Scientist: The target is a HugZ family protein from Clostridium, possibly just one domain of it.

Target sequence: MENLIKNNKTLIISSLDKENNAKISYSPFVYMNNKLYIYISKVAEHYNNILNNGNISVMIIEDEKDAKVTFARNRVSFTGKATRIEDDEEIFSEFSKKQGENIMNMLRKMDFNIFEIVIEKGRYVEGFGKAFDIRNENNELILEHVKLDKNHSN

Starting binder: MTPAERRRYARQFARVARRTRDPRLRLVARQAIRLARDPGVTGEMFVLLTRILLAEGDFPPTAHVRAVRRILREADRDARAERRRRQ

Colleague: The structures and binding changes we discuss are computed predictions, not experimental observations.

Scientist: With alanine in place of the binder's Asp38, would it lose its grip on the target?

Colleague: Yes, its predicted grip loosens. Asp38 sits in a loop and forms a salt bridge with the target's Lys109, while alanine makes no lasting contact. The binder's Gln31 gains a hydrogen bond to the target's Asp111, but that apparently doesn't make up for the lost charge pair. The starting design remains the current lead.

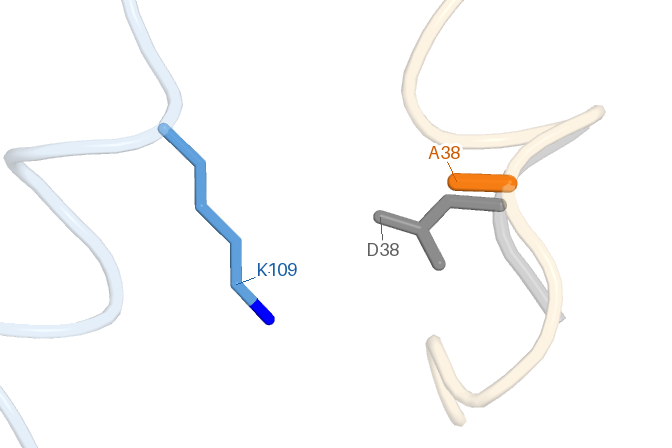
Alanine in place of Asp38 near the target's Lys109, with the old side chain gray, the new one orange and target residues blue. Here and below, any dashes link polar atoms that lie close in one sampled model; a bond that most other predictions lack is treated as absent in the text.

Scientist: Does binding rise with histidine in place of Leu27, in the binder's second helix?

Colleague: No, it's predicted to fall. Leucine rests against the target's Lys42 and Val43, whereas histidine contacts Asp111 and hydrogen bonds to it. Meanwhile, the binder's Gln31 loses its bond to that aspartate's backbone, and its Arg34 loses a salt bridge there. The new bond seems to come at the expense of existing ones, so Leu27 stays.

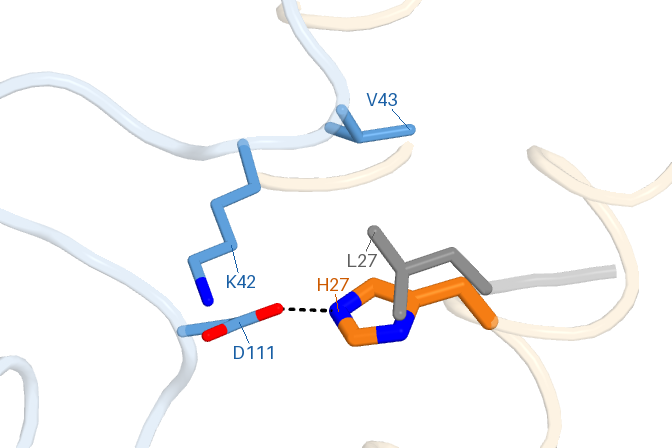
Histidine in place of Leu27, with the target's Lys42, Val43 and Asp111.

Scientist: Is binding preserved with arginine in place of Pro23, glutamine in place of Met45 and serine in place of Thr62?

Colleague: Preserved and improved, by prediction. In the second helix, Arg23 grazes the target's Asn48, where proline had no steady contact. In the third, Gln45 lies against the target's Met106, as methionine did. Loop position 62 has no stable contact either way, and the binder's Leu27 slips off the target's Val43. These contacts don't explain the gain, and no single substitution can take the credit. All three enter the current lead.

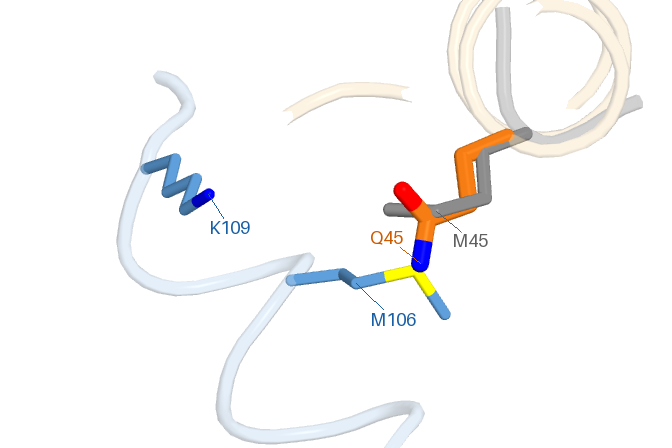
Glutamine in place of Met45, with the target's Met106 and Lys109.

Scientist: Would glycine in place of Ala14, in the first helix, weaken the binder's hold?

Colleague: No, its predicted hold stays about the same. Neither residue makes steady contact with the target, which may be why the change matters little, although the salt bridge from the binder's Asp38 to the target's Lys109 drops out. The current lead keeps alanine.

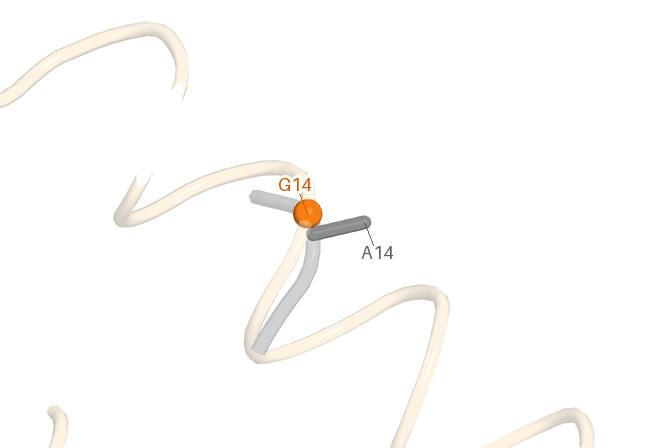
Glycine in place of Ala14, with no target residue close enough to draw.

Scientist: Does binding increase with lysine in place of the binder's Leu53?

Colleague: No, predicted binding falls sharply. Leu53, in the third helix, packs against the target's Met110. The lysine variant has no reliably modelled bound arrangement, so I can't describe its contacts. Pushing a charge against a greasy surface is a plausible cause, and leucine stays.

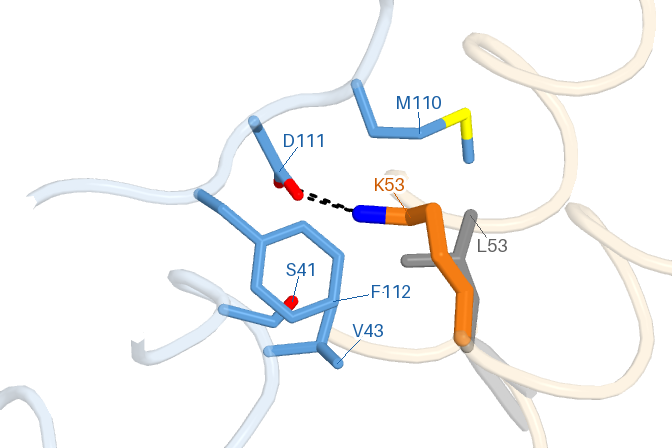
Lysine in place of Leu53, with the target's Ser41, Val43, Met110, Asp111 and Phe112.

Scientist: Does binding survive isoleucine in place of Arg24, in the second helix?

Colleague: It's predicted to be reduced. Arginine both leans on the target's Val43 and hydrogen bonds to its backbone. Isoleucine keeps the packing, but its side chain cannot make that bond, which may be part of the cost. Elsewhere, the binder's Leu48 gains contact with the target's Met106, and its Gln31 loses contact with Met110. Arginine is retained.

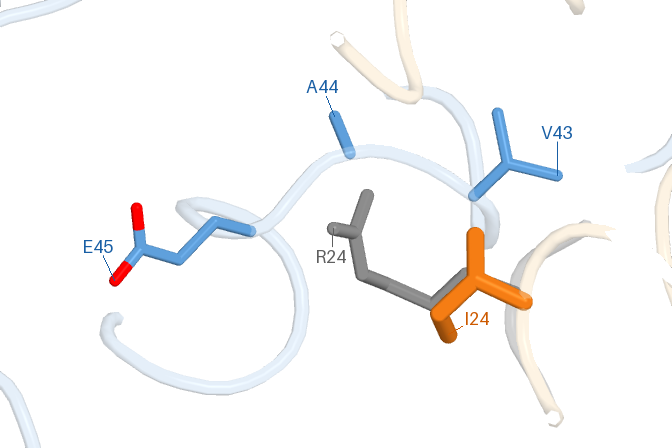
Isoleucine in place of Arg24, with the target's Val43, Ala44 and Glu45.

Scientist: Would the binder lose grip with isoleucine in place of Val28 and tyrosines in place of both Gln31 and Ile52?

Colleague: Yes, its modelled grip loosens greatly. Ile28 touches the target's Val43, as valine did. Tyr31 keeps contact with the target's Met110 and Asp111 and adds Val43, but hydrogen bonds to the aspartate's side chain instead of its backbone. In the third helix, Tyr52 meets the target's Phe112, where isoleucine met Leu107.

Neighbors shift too. The binder's Leu27 regains Val43, its Leu53 reaches Phe112, and its Glu56 moves from the target's Ser41 to Ala44. Three larger side chains may distort the fit despite the added contacts, though I can't single one out. None is kept.

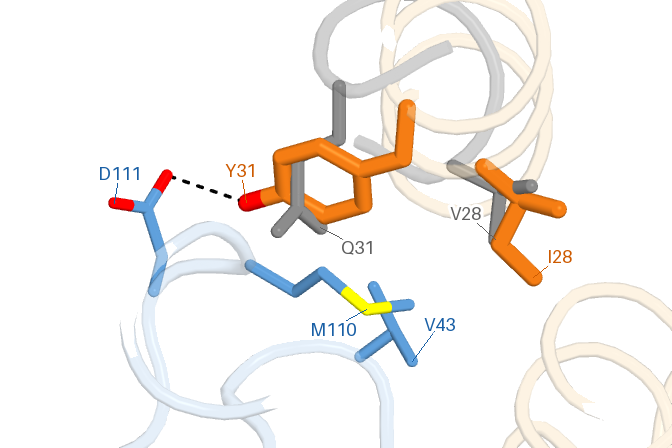
Tyrosine in place of Gln31 and isoleucine in place of Val28, with the target's Val43, Met110 and Asp111.

Scientist: Does binding go up with glutamine in place of the binder's Arg24?

Colleague: No, it's expected to go down. Glutamine keeps both the packing and the backbone hydrogen bond at the target's Val43, and adds a bond to the backbone of Lys42. So hydrogen bonding alone doesn't explain the preference for arginine. Isoleucine and glutamine both lack its reach and positive charge, which may matter with the target's Glu45 nearby. The current lead is unchanged.

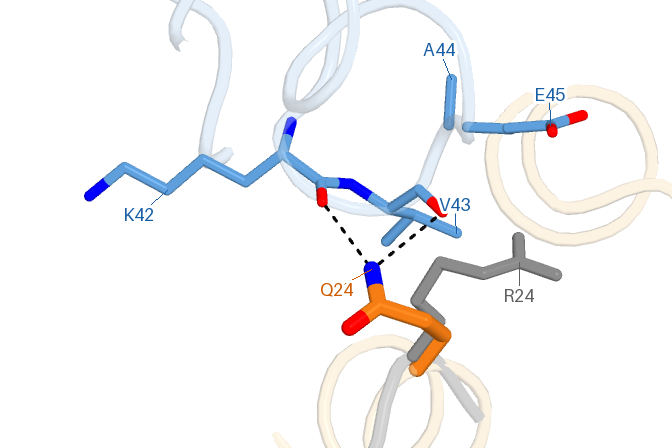
Glutamine in place of Arg24, with the target's Lys42, Val43, Ala44 and Glu45.

Scientist: Is binding maintained with valine in place of Glu56, in the third helix?

Colleague: Maintained and improved, the prediction says. Glutamate lies against the target's Ser41, while valine only brushes Ser41, Val43 and Ala44. Such light contacts hardly explain the gain. Perhaps the benefit comes from removing a charge that has no partner beside a largely nonpolar patch. Val56 joins the current lead.

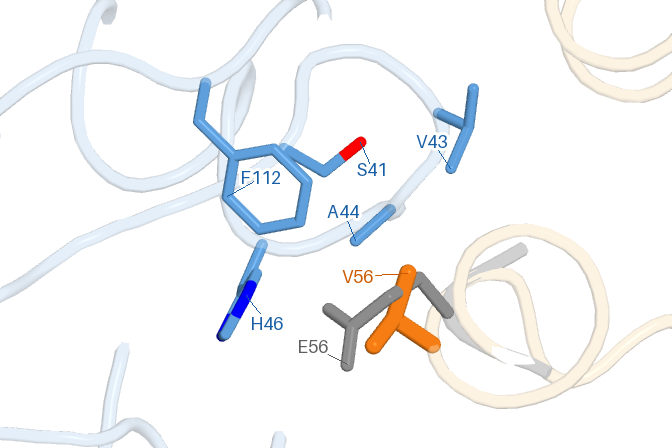
Valine in place of Glu56, with the target's Ser41, Val43, Ala44, His46 and Phe112.

Scientist: Would arginine in place of the binder's Gln31 loosen its grip?

Colleague: Yes, the computed grip loosens. From the second helix, glutamine touches the target's Met110 and Asp111, and hydrogen bonds to both the backbone and the side chain of that aspartate. Arginine keeps the Met110 contact and forms a salt bridge with Asp111, but gives up the backbone bond. Precise hydrogen bonding seems worth more here than opposite charge, so Gln31 stays.

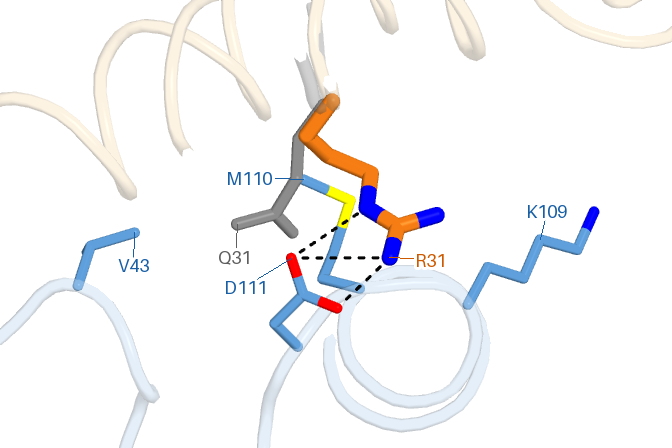
Arginine in place of Gln31, with the target's Val43, Lys109, Met110 and Asp111.

Scientist: Does binding rise with methionine in place of Gly57, in the third helix?

Colleague: No, it drops steeply in the prediction. Glycine just skims the target's Val43 and Ala44, and with methionine no trustworthy placement of the binder emerges. There may be no room for a long side chain, or the binder may need glycine's backbone flexibility near the helix end. Glycine remains.

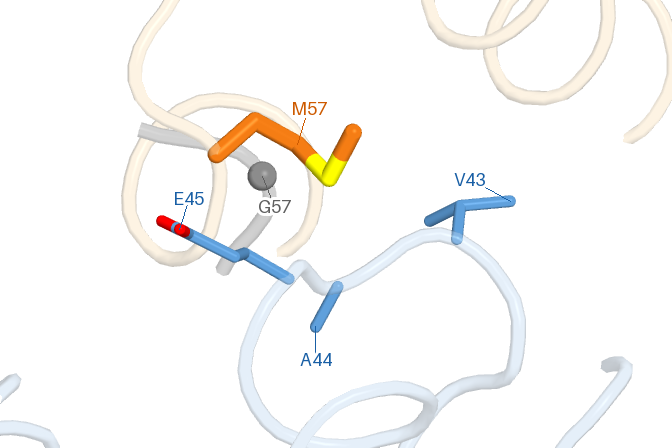
Methionine in place of Gly57, with the target's Val43, Ala44 and Glu45.

Scientist: Is binding preserved with tyrosine in place of the binder's Arg24?

Colleague: No, predicted binding is greatly reduced. In the current lead, arginine lies along the target's Val43 and Glu45 and bonds to the Val43 backbone. Tyrosine still touches Val43 and hydrogen bonds to the target's Asn48, but loses the backbone bond and the Glu45 contact. The binder's Leu27 also leaves Lys42, while its Leu48 picks up Met106. All three replacements are uncharged, which suggests this site favors a long, flexible, positive side chain. Arg24 stays.

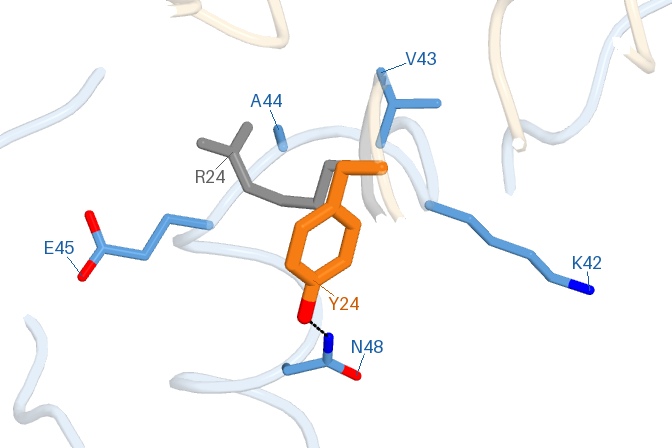
Tyrosine in place of Arg24, with the target's Lys42, Val43, Ala44, Glu45 and Asn48.

Scientist: Would the binder's hold slacken with serine in place of Gln31, valine in place of Leu35 and serine in place of Asp38?

Colleague: Yes, it's predicted to slacken. Ser31 still hydrogen bonds to the target's Asp111, but loses the backbone bond and the packing against Met110 and Asp111. Val35, in the second helix, settles against Met110, which leucine only grazed. Ser38 loses aspartate's faint contact with the target's Lys109. The losses fit earlier results at positions 31 and 38, but the effects can't be separated, and none of the three is adopted.

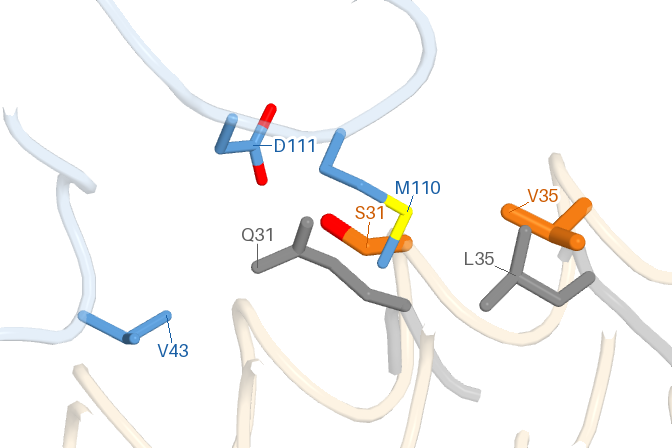
Serine in place of Gln31 and valine in place of Leu35, with the target's Val43, Met110 and Asp111.

Scientist: Does binding increase with methionine in place of Leu49, in the third helix?

Colleague: Yes, predicted binding rises. Leucine packs against the target's Met106 and Met110. Methionine keeps both and also reaches Lys109. Its longer, unbranched side chain probably follows this surface better while staying nonpolar. Met49 goes into the current lead.

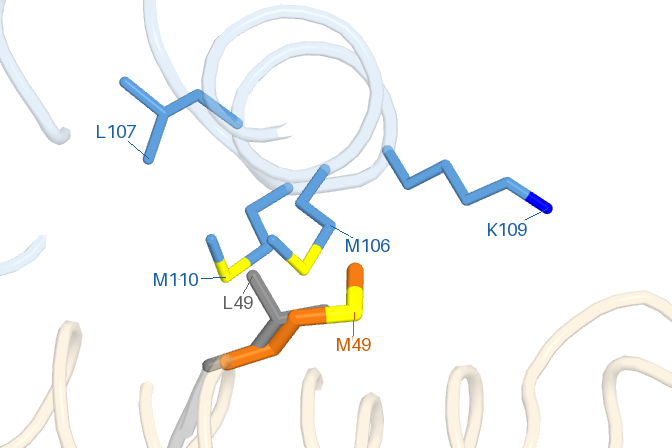
Methionine in place of Leu49, with the target's Met106, Leu107, Lys109 and Met110.

Scientist: Is binding retained with glutamine in place of that Met49?

Colleague: No, it's predicted to be far weaker. Glutamine still touches the target's Met106 and Met110 but loses Lys109. The binder's Ile52 gains contact with Met110, yet its Gln31 loses the Asp111 backbone bond, its Asp38 loses the Lys109 salt bridge, and its Gln45 leaves Met106. Glutamine is about methionine's size, so the likely trouble is a polar amide between two greasy side chains. Met49 stays.

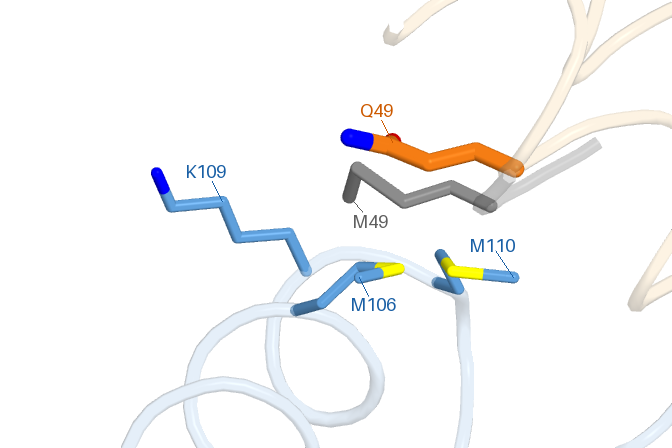
Glutamine in place of Met49, with the target's Met106, Lys109 and Met110.

Scientist: Which design comes out best overall?

Colleague: The one carrying Arg23, Gln45, Met49, Val56 and Ser62. It's predicted to bind far better than the starting design, with a confidently modelled interface.

Final binder: MTPAERRRYARQFARVARRTRDRRLRLVARQAIRLARDPGVTGEQFVLMTRILLAVGDFPPSAHVRAVRRILREADRDARAERRRRQ

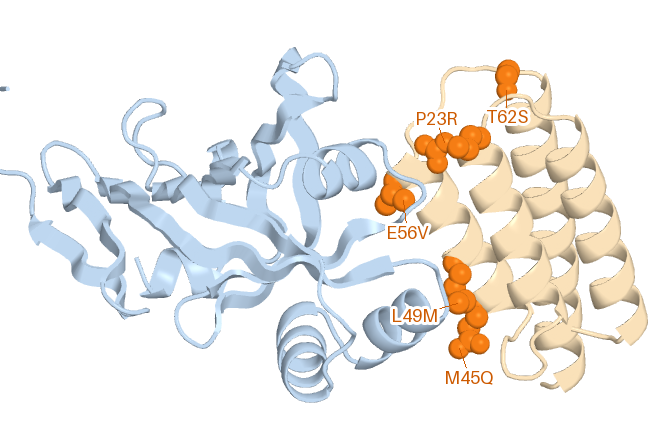
The whole final complex, with the target pale blue, the binder pale orange and side chains that differ from the start as orange spheres.

Scientist: So what does this target want from a binder?

Colleague: The predictions favor nonpolar cover over the target's Met106, Leu107 and Met110. The binder's Met49 and Leu53 are central, supported by Leu35, Leu48 and Ile52, with polar Gln45 tolerated alongside. Its Val28 and Phe59 cover the target's Val43, and its Leu27 rests on Lys42.

Around that packing, they favor specific polar partners. The binder's Arg24 bonds to the target's Val43 backbone and, in the final design, forms a salt bridge with Glu45. Its Gln31 and Arg34 hold the target's Asp111, and its Asp38 pairs with Lys109.

They also favor valine over glutamate at binder position 56, and glycine over methionine at 57. They argue against glutamine at 49, lysine at 53, uncharged replacements at 24, enlarging 28, 31 and 52 together, and trading the Asp111 backbone bond for a new side-chain contact.